The target is small ribosomal subunit protein uS8 from the Microgenomates group: MITDPIADMLSQIKNAFLVKRATLTIPHSKLKEKIIEVLIEEGYLQNLKLKEEGKKKFLEIYLKYLEDGTPAVTDIKRVSKSSLRRYTSKKMFEIDSSLGISILTTSKGVLSDSKAKKLGVGGEIICRVY

The starting binder is an antibody Fv: VH: EVQLQQSGPELVKPGASVKISCKASGYTFTNFFMHWVKQSHGKSLEWVGYTYSYFGDTGYNQKFKSKATLTLDNSSRTAYMELRSLTSEDSAVYYCVRPYQERRSKIFYYWGQGTTLTVSS VL: DIKMTQSPSSMYASLGERVTITCKASQGLVFPPSWFQQKPGKSPKTLIYRGSKLQDGVPSRFSGSGSGQDYSLTISSLEYEDMGIYYCLQTYGFVWTFGAGTKLELK

Predicted starting complex, target first:
């Protein structure tokens, strides 16, 4: 039983990096797809393919490794506490981005913290990526 | 500094095969993507395919799947493209291209200098 | 696979003129395209990545814009050194698709 599909996806990504996999295939959702797109845009993942088999849809996620072979992702942390999730547009400037990024749901879609700041929106943090 | 050095120009007869090399230097890592691009008539760019050193993965543009074979020698950091059953339509400049993206930012494209292939009788 | 329709195929322009080159994708792009410039006898050089980001060392007169299926490269004031061939590139799913190119010549 999966009670947090996003946490499950993030754990599968972390585990796939630990064993040095090239790809990870998971069931599709729009939210998962948008999170993966941010990770690719920010240079943490390599690419993705959308696959359909009959009525079922999948995300084939291509993992990214730096030139020395180390994973592009050091860690991913699901933000589960509601009091730590919400950021107004003003409070977005309090997010420390020196070591990595935060990914948020916003009125303008799923965005990185830097892009949310640029668009002048706040939102709810989904995860932090290092 | 990353550099891609391709093998020199080739003049060959129809029906022959040719193997073009692309040697990467300026870094010590074996983990890279290498793409190949055909430029026809000094303008038209067509993607041929890629190799990925870390996993040995290779992908082809379907148009070139029967024409080209892409290989990689990790120990020498050299990518190869073999073109077979050459015709005048294969006369072109061929580039190797290494894409690279740093975390959280820019996408770089490193291009070889190009290899001119002339197929004539 | 995604097709990239680039226009015009060639053009003449005067020094100081504003030049715009377009690429239309056959479907909405998840990854906005890169733009390249190729001068005679040289390899292509990146001008713009991710649709609108200026590459290091590229003059600020170059800009990229667009979203979805429709993208453009603009030169705000043409200079002599801007002559050459311009290309857009999309890279989704490891499949690369170039626009057909735009040859820019001085009038």
């Amino acid at each position: 039983m999966i009670t947090d599909p996003i946490a499950d996806m993030l754990s599968q990504i972390k585990n796939a990096f630990l064993v040095k996999r090239a790809t990870l295939t998971i069931p599709h959702s729009k939210l998962k797809e948008k999170i993966i797109e941010v990770l690719i845009e920010e240079g943490y993942l390599q690419n993705l393919k959308l696959k359909e088999e009959g009525k079922k849809k999948f995300l084939e996620i291509y993992l990214k490794y730096l030139e020395d072979g180390t994973p592009a992702v050091t860690d991913i942390k699901r933000v589960s506490k509601s009091s730590l999730r919400r950021y107004t547009s003003k409070k977005m400037f309090e997010i420390d981005s020196s070591l990595g990024i935060s990914i948020l749901t916003t009125s303008k879609g799923v965005l990185s913290d830097s892009k949310a700041k640029k668009l002048g929106v706040g939102g709810e943090i989904i995860c932090r990526v290092y | 500094e990353v550099q891609l050095q391709q093998s020199g120009p080739e003049l060959v007869k129809p029906g022959a095969s040719v193997k073009i090399s692309c040697k990467a230097s300026g870094y010590t890592f074996t983990n890279f993507f290498m793409h190949w691009v055909k430029q026809s008539h000094g303008k038209s760019l067509e993607w041929v395919g890629y190799t990925y050193s870390y996993f040995g993965d290779t992908g082809y543009n379907q148009k070139f799947k029967s024409k080209a074979t892409l290989t990689l020698d990790n120990s020498s950091r050299t990518a190869y493209m073999e073109l077979r059953s050459l015709t005048s339509e294969d006369s072109a400049v061929y580039y190797c291209v290494r894409p690279y993206q740093e975390r959280r930012s820019k996408i770089f494209y490193y291009w070889g200098q190009g290899t001119t292939l002339t197929v004539s009788s | 696979d995604i097709k990239m329709t680039q226009s015009p195929s060639s053009m003449y322009a005067s020094l100081g003129e504003r030049v715009t080159i377009t690429c239309k994708a056959s479907q909405g792009l998840v990854f906005p395209p890169s733009w390249f410039q190729q001068k005679p006898g040289k390899s292509p050089k990146t001008l713009i990545y991710r649709g609108s980001k200026l590459q290091d060392g590229v003059p600020s007169r170059f800009s990229g814009s667009g979203s979805g299926q429709d993208y453009s490269l603009t030169i705000s004031s043409l200079e002599y050194e801007d002559m050459g061939i311009y290309y857009c590139l999309q890279t989704y799913g490891f499949v690369w698709t170039f626009g057909a190119g735009t040859k820019l010549e001085l009038k």

Binder residues carry H: or L: for the heavy or light chain, each numbered sequentially, and residues without a prefix belong to the target. Every structure here is predicted, and every binding outcome is inferred from those structures rather than measured.

The site spans a helix bearing E37, I40, E41 and E42, strands bearing Q46, N47 and Y62, and loops around A22, Y44, E67 and G100. The light chain starts out on the helix and strands, while the heavy chain mostly covers the loops.

The first design is H:F55->L/L:T91->L. In CDR-H2, H:F55 lies against K20, R21, A22 and Y65, and in CDR-L3 the backbone of L:T91 hydrogen-bonds to N47. Predicted affinity decreases, so the starting sequence remains the working design. The variant cannot be placed reliably on the target, and either mutation could be responsible.

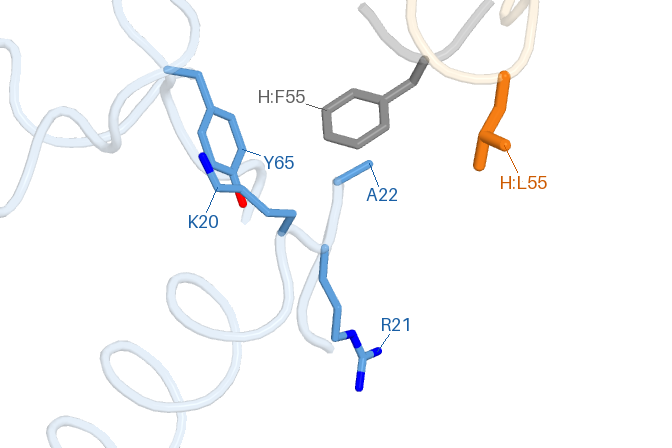
H:F55->L beside K20, R21, A22 and Y65, with the old side chain gray, the new one orange and target residues blue. Each close-up shows one of several predicted models, with close polar atoms joined by dashes; some don't hold up in repeat predictions, and the text doesn't count them.

Next, H:F55->V alone replaces that same ring by K20, R21, A22 and Y65. This variant is predicted to bind better and becomes the working design. Valine touches only A22, and H:N31 loses its hydrogen bond to the L66 backbone. However, H:Y50 now bonds to K49, while H:Y54 bonds to the K20 backbone and meets A22. Removing the bulky ring probably lets its neighbors settle more favorably.

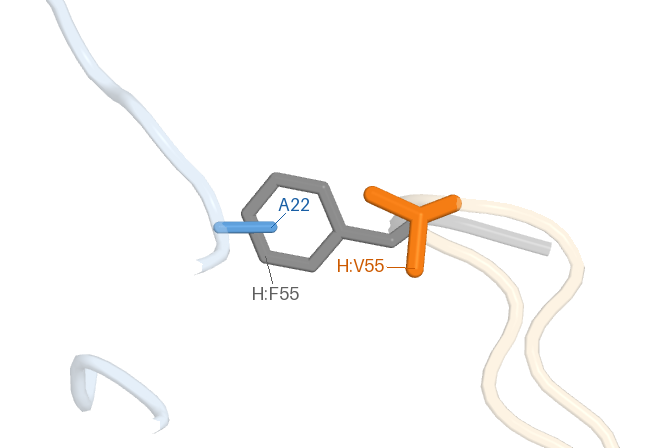
H:F55->V next to target residue A22.

H:Y52->P/H:Y54->R replaces two tyrosines in that loop. H:Y52 rests on Y62, and H:Y54 contacts K20, R21 and A22 while bonding to the K20 backbone. Predicted affinity is about the same, and the pair is not kept. Neither new residue holds a steady contact, and H:D57 loses its links to K49 and Y62. The contacts do not explain why these losses cost so little.

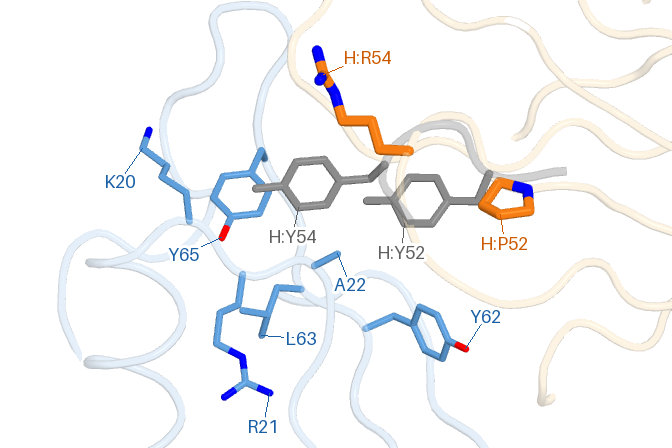
H:Y52->P/H:Y54->R with K20, R21, A22 and Y62.

H:Y54->I changes only the tyrosine facing K20, R21 and A22. Predicted binding hardly moves, and the working design stands. Isoleucine retains just the A22 contact, and H:Y52 now reaches A22 too. The hydrogen bond to K20 therefore seems dispensable.

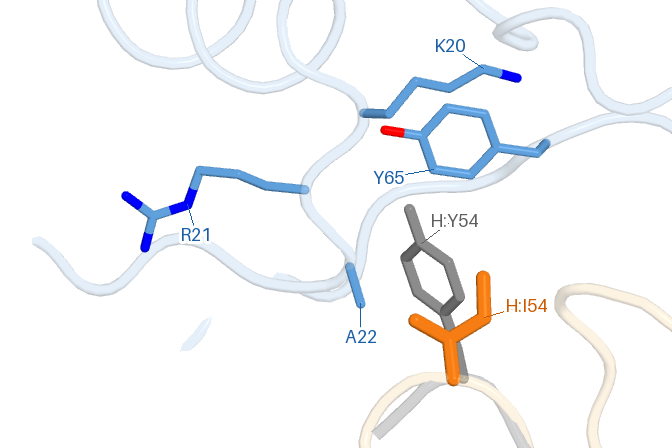
H:Y54->I among K20, R21, A22 and Y65.

In CDR-H3, H:R98->S replaces an arginine that forms a salt bridge with E67. Predicted affinity decreases sharply, so the arginine stays. No dependable bound arrangement emerges for the variant. Serine is short and neutral, which suggests that a positive charge reaching E67 helps anchor the binder, although the arginine may also support its own loop.

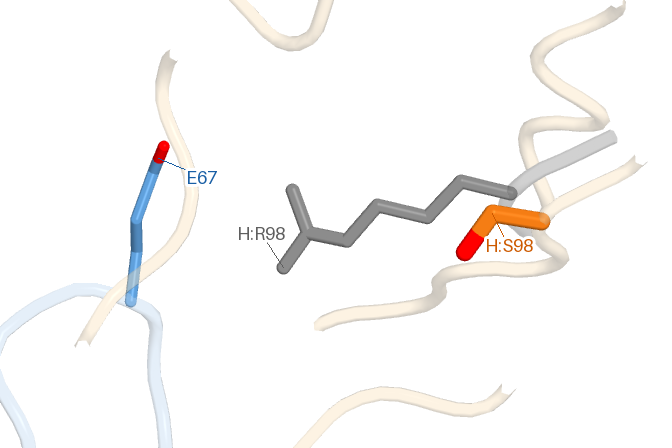
H:R98->S opposite target residue E67.

H:D57->K/L:R50->N alters a charge on each chain. H:D57 forms a salt bridge with K49 and both touches and hydrogen-bonds to Y62, while L:R50 bonds to the E41 backbone. The design is predicted to bind far worse and is dropped. Its position on the target is uncertain. Lysine could repel K49, and asparagine may fall short of the acidic helix, but the two effects cannot be separated.

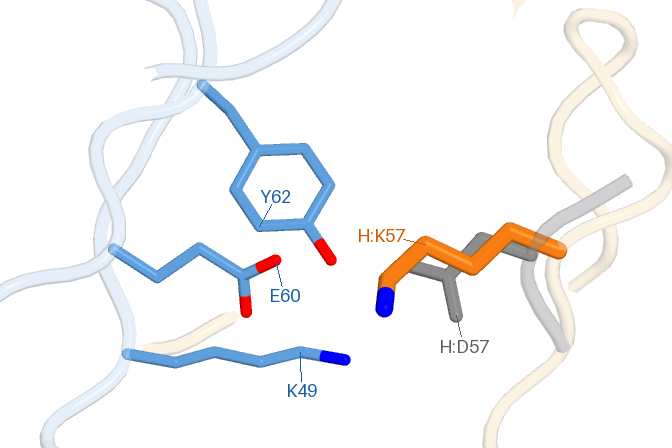
H:D57->K near K49, E60 and Y62.

In CDR-H1, H:F33->L exchanges a ring resting on Q46 for a branched aliphatic side chain. Predicted affinity increases greatly, making this the working design. Leucine only grazes Q46, but H:Y100 gains a hydrogen bond to the E67 backbone and L:F31 reaches E41. L:K53 also no longer sits near the similarly charged K118, though H:D57 stops packing against Y62. Changes this widespread suggest that less bulk here lets both chains seat better.

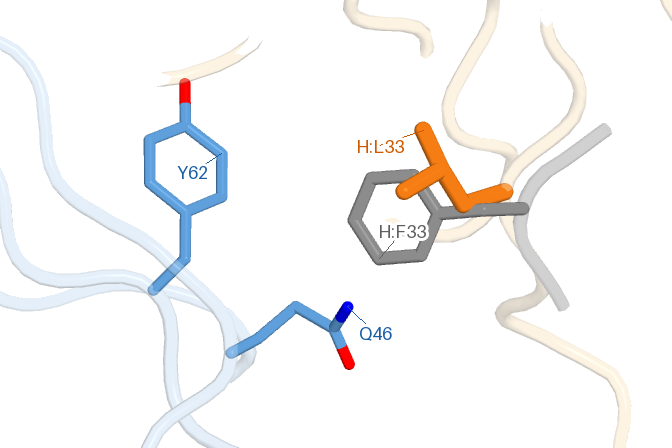
H:F33->L alongside Q46 and Y62.

H:E102->K reverses the charge of a CDR-H3 residue that leans on L66. Predicted affinity is essentially unchanged, and glutamate is retained. Lysine brushes G43 and L66, and the bond from H:Y100 to E67 disappears. Neither side chain forms a salt bridge with the target, which may be why charge matters little here.

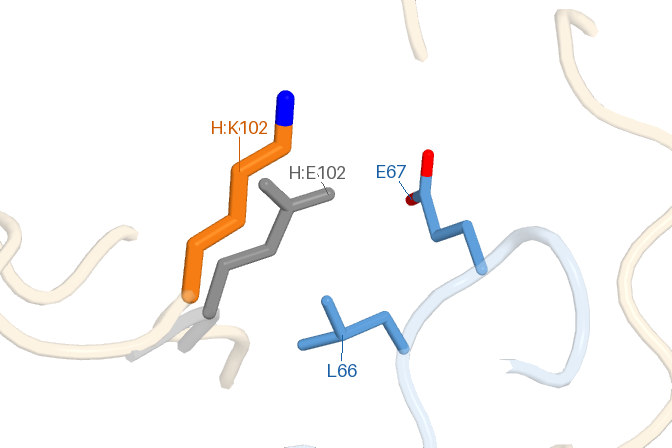
H:E102->K beside L66 and E67.

Further along comes H:R103->P/H:S105->G. H:R103 lies on Y44 and hydrogen-bonds to the backbones of G43, P71 and A72, whereas H:S105 has no persistent target contact. The pair is predicted to bind better, and both mutations enter the working design. Proline nestles against G43, Y44, L66 and A72, while glycine stays off the target. H:Q101 gains a bond to the E41 backbone and H:Y54 meets Y65, although H:Y100 loses its bond to E67 and H:E102 leaves L66. Proline's compact ring plausibly suits this largely nonpolar patch, and glycine may ease the loop's turn, but neither is tested alone.

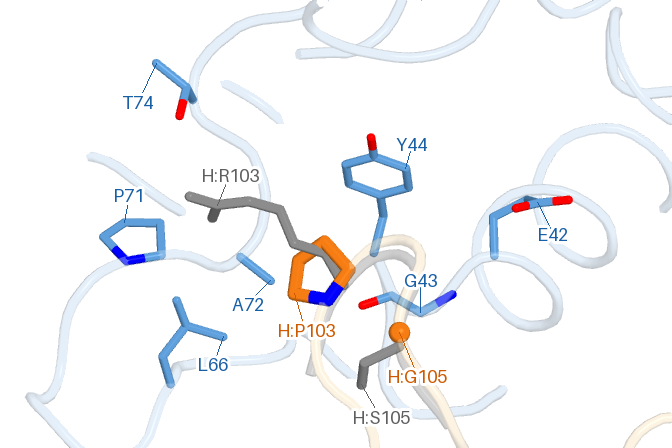
H:R103->P/H:S105->G with G43, Y44, L66, P71 and A72.

Back in CDR-H2, H:Y54->W/H:V55->L enlarges two neighbors. H:Y54 bonds to the K20 backbone and touches A22 and Y65, and H:V55 touches A22 and T23. With predicted affinity about level, the working design is unchanged. Tryptophan keeps A22 and Y65, and leucine keeps A22. This patch appears to accept various hydrophobic shapes, hinting that L:T91->L may have caused the first design's decline, though the surrounding sequence now differs.

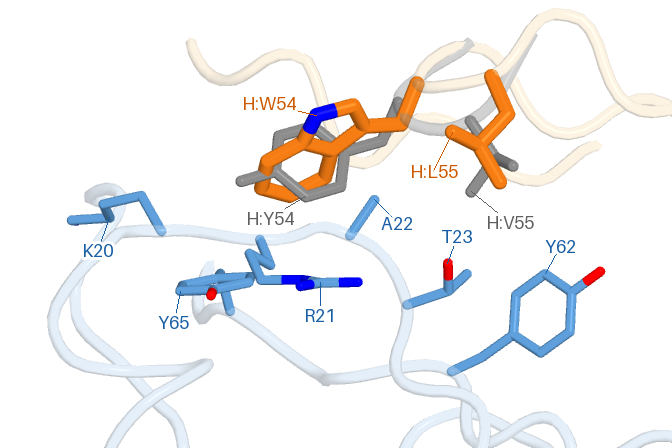
H:Y54->W/H:V55->L facing K20, A22, T23 and Y65.

H:Y52->I replaces the ring that now lies across Q46 and Y62. The variant is predicted to bind about as well and is not carried forward. Isoleucine contacts Y62 but not Q46, so an aromatic ring seems unnecessary here, in line with the earlier proline variant.

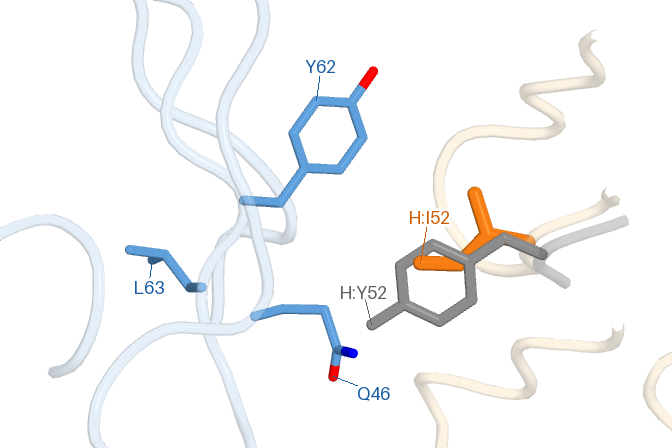
H:Y52->I near Q46, Y62 and L63.

On the light chain, L:F31->V/L:S52->D changes CDR-L1 and CDR-L2 together. L:F31 covers E37, I40 and E41 on the helix, while L:S52 only skims K118. Predicted affinity decreases, and the pair is set aside. Valine reaches E41 alone. Salt bridges form from L:D52 to K118 and from L:R50 to E41, and the heavy chain adds contacts with E67, but hydrogen bonds from L:Y92 to E37 and H:Q101 to E41 vanish. The reduced coverage of the helix probably outweighs the new charge pairs, which often contribute little when exposed to water.

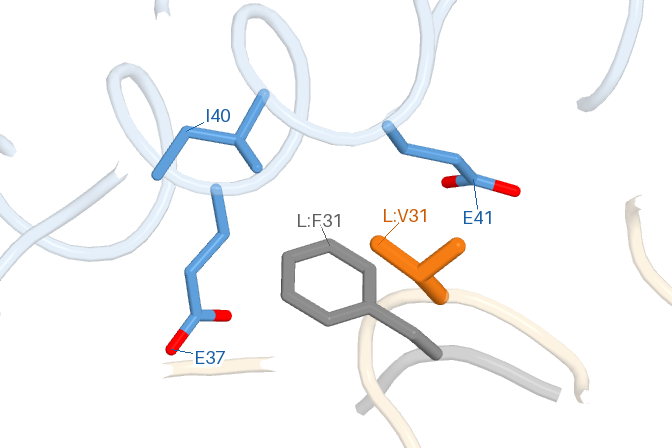
L:F31->V against E37, I40 and E41.

L:F31->G removes the side chain over E37, I40 and E41 with no accompanying mutation. A large decrease in predicted affinity follows, and phenylalanine stays. Glycine makes only a glancing contact with E41. L:R50 gains a salt bridge with E42 but stops packing against E41, and L:Y92 leaves L48. The ring likely matters because it covers I40 and the nonpolar stems of the glutamates, although glycine may also loosen the loop.

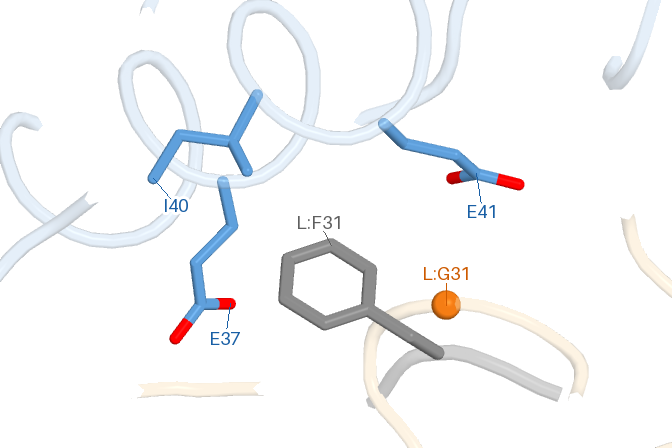
L:F31->G beside E37, I40 and E41.

H:Q101->S/H:P103->D returns to CDR-H3. H:Q101 touches G43 and hydrogen-bonds to K64 and the E41 backbone, and H:P103 sits among G43, Y44, L66 and A72. This design is predicted to bind much worse and is not adopted. Serine bonds to K64 and, backbone to backbone, to E67, while aspartate scarcely reaches L66. H:R104 loses its links to E42, S97 and G100, gaining a bond to Y44, and the light chain adds contacts with E41 and E42. A charge on the nonpolar patch, a shorter reach at H:101, or both may displace the loop.

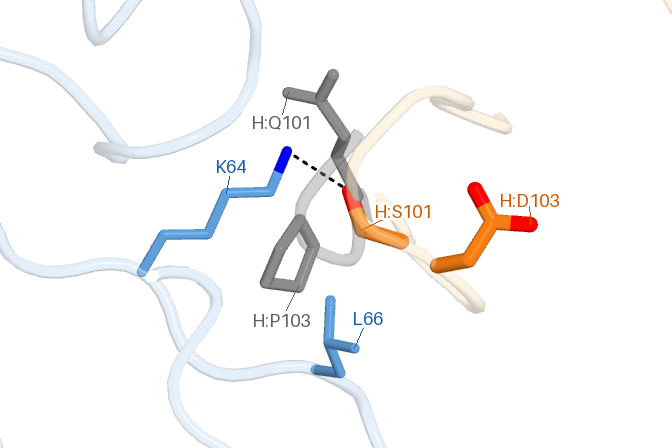
H:Q101->S/H:P103->D next to K64 and L66.

The best design overall carries H:F33->L/H:F55->V/H:R103->P/H:S105->G and is predicted to bind far better than the start: VH: EVQLQQSGPELVKPGASVKISCKASGYTFTNFLMHWVKQSHGKSLEWVGYTYSYVGDTGYNQKFKSKATLTLDNSSRTAYMELRSLTSEDSAVYYCVRPYQEPRGKIFYYWGQGTTLTVSS VL: DIKMTQSPSSMYASLGERVTITCKASQGLVFPPSWFQQKPGKSPKTLIYRGSKLQDGVPSRFSGSGSGQDYSLTISSLEYEDMGIYYCLQTYGFVWTFGAGTKLELK

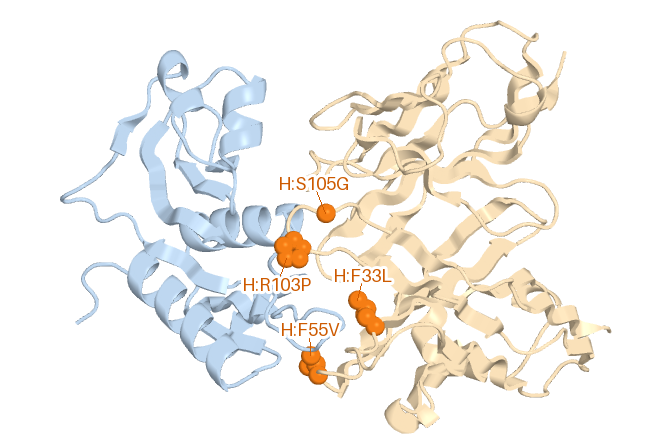
The whole final complex, with the target pale blue, the binder pale orange and side chains that differ from the start as orange spheres.

Against this target, the predictions favor a long, positive side chain at H:98 to pair with E67, and a broad hydrophobic ring at L:31 across E37, I40 and E41. They favor less bulk at H:33 and H:55, where leucine and valine each outperform phenylalanine. Single mutations support all of these preferences.

Paired mutations give more tentative support to proline at H:103 against Y44 and L66, accompanied by glutamine at H:101 and glycine at H:105, with H:R104 lying along E42 and G100. They also favor keeping H:D57 near K49, L:R50 near E41 and threonine at L:91. H:52, H:54 and H:102 tolerate the substitutions tried without a predicted gain. The changes to avoid are shrinking L:F31, removing the charge that meets E67 and, less certainly, placing a positive charge by K49 or an acid on the patch around Y44 and L66.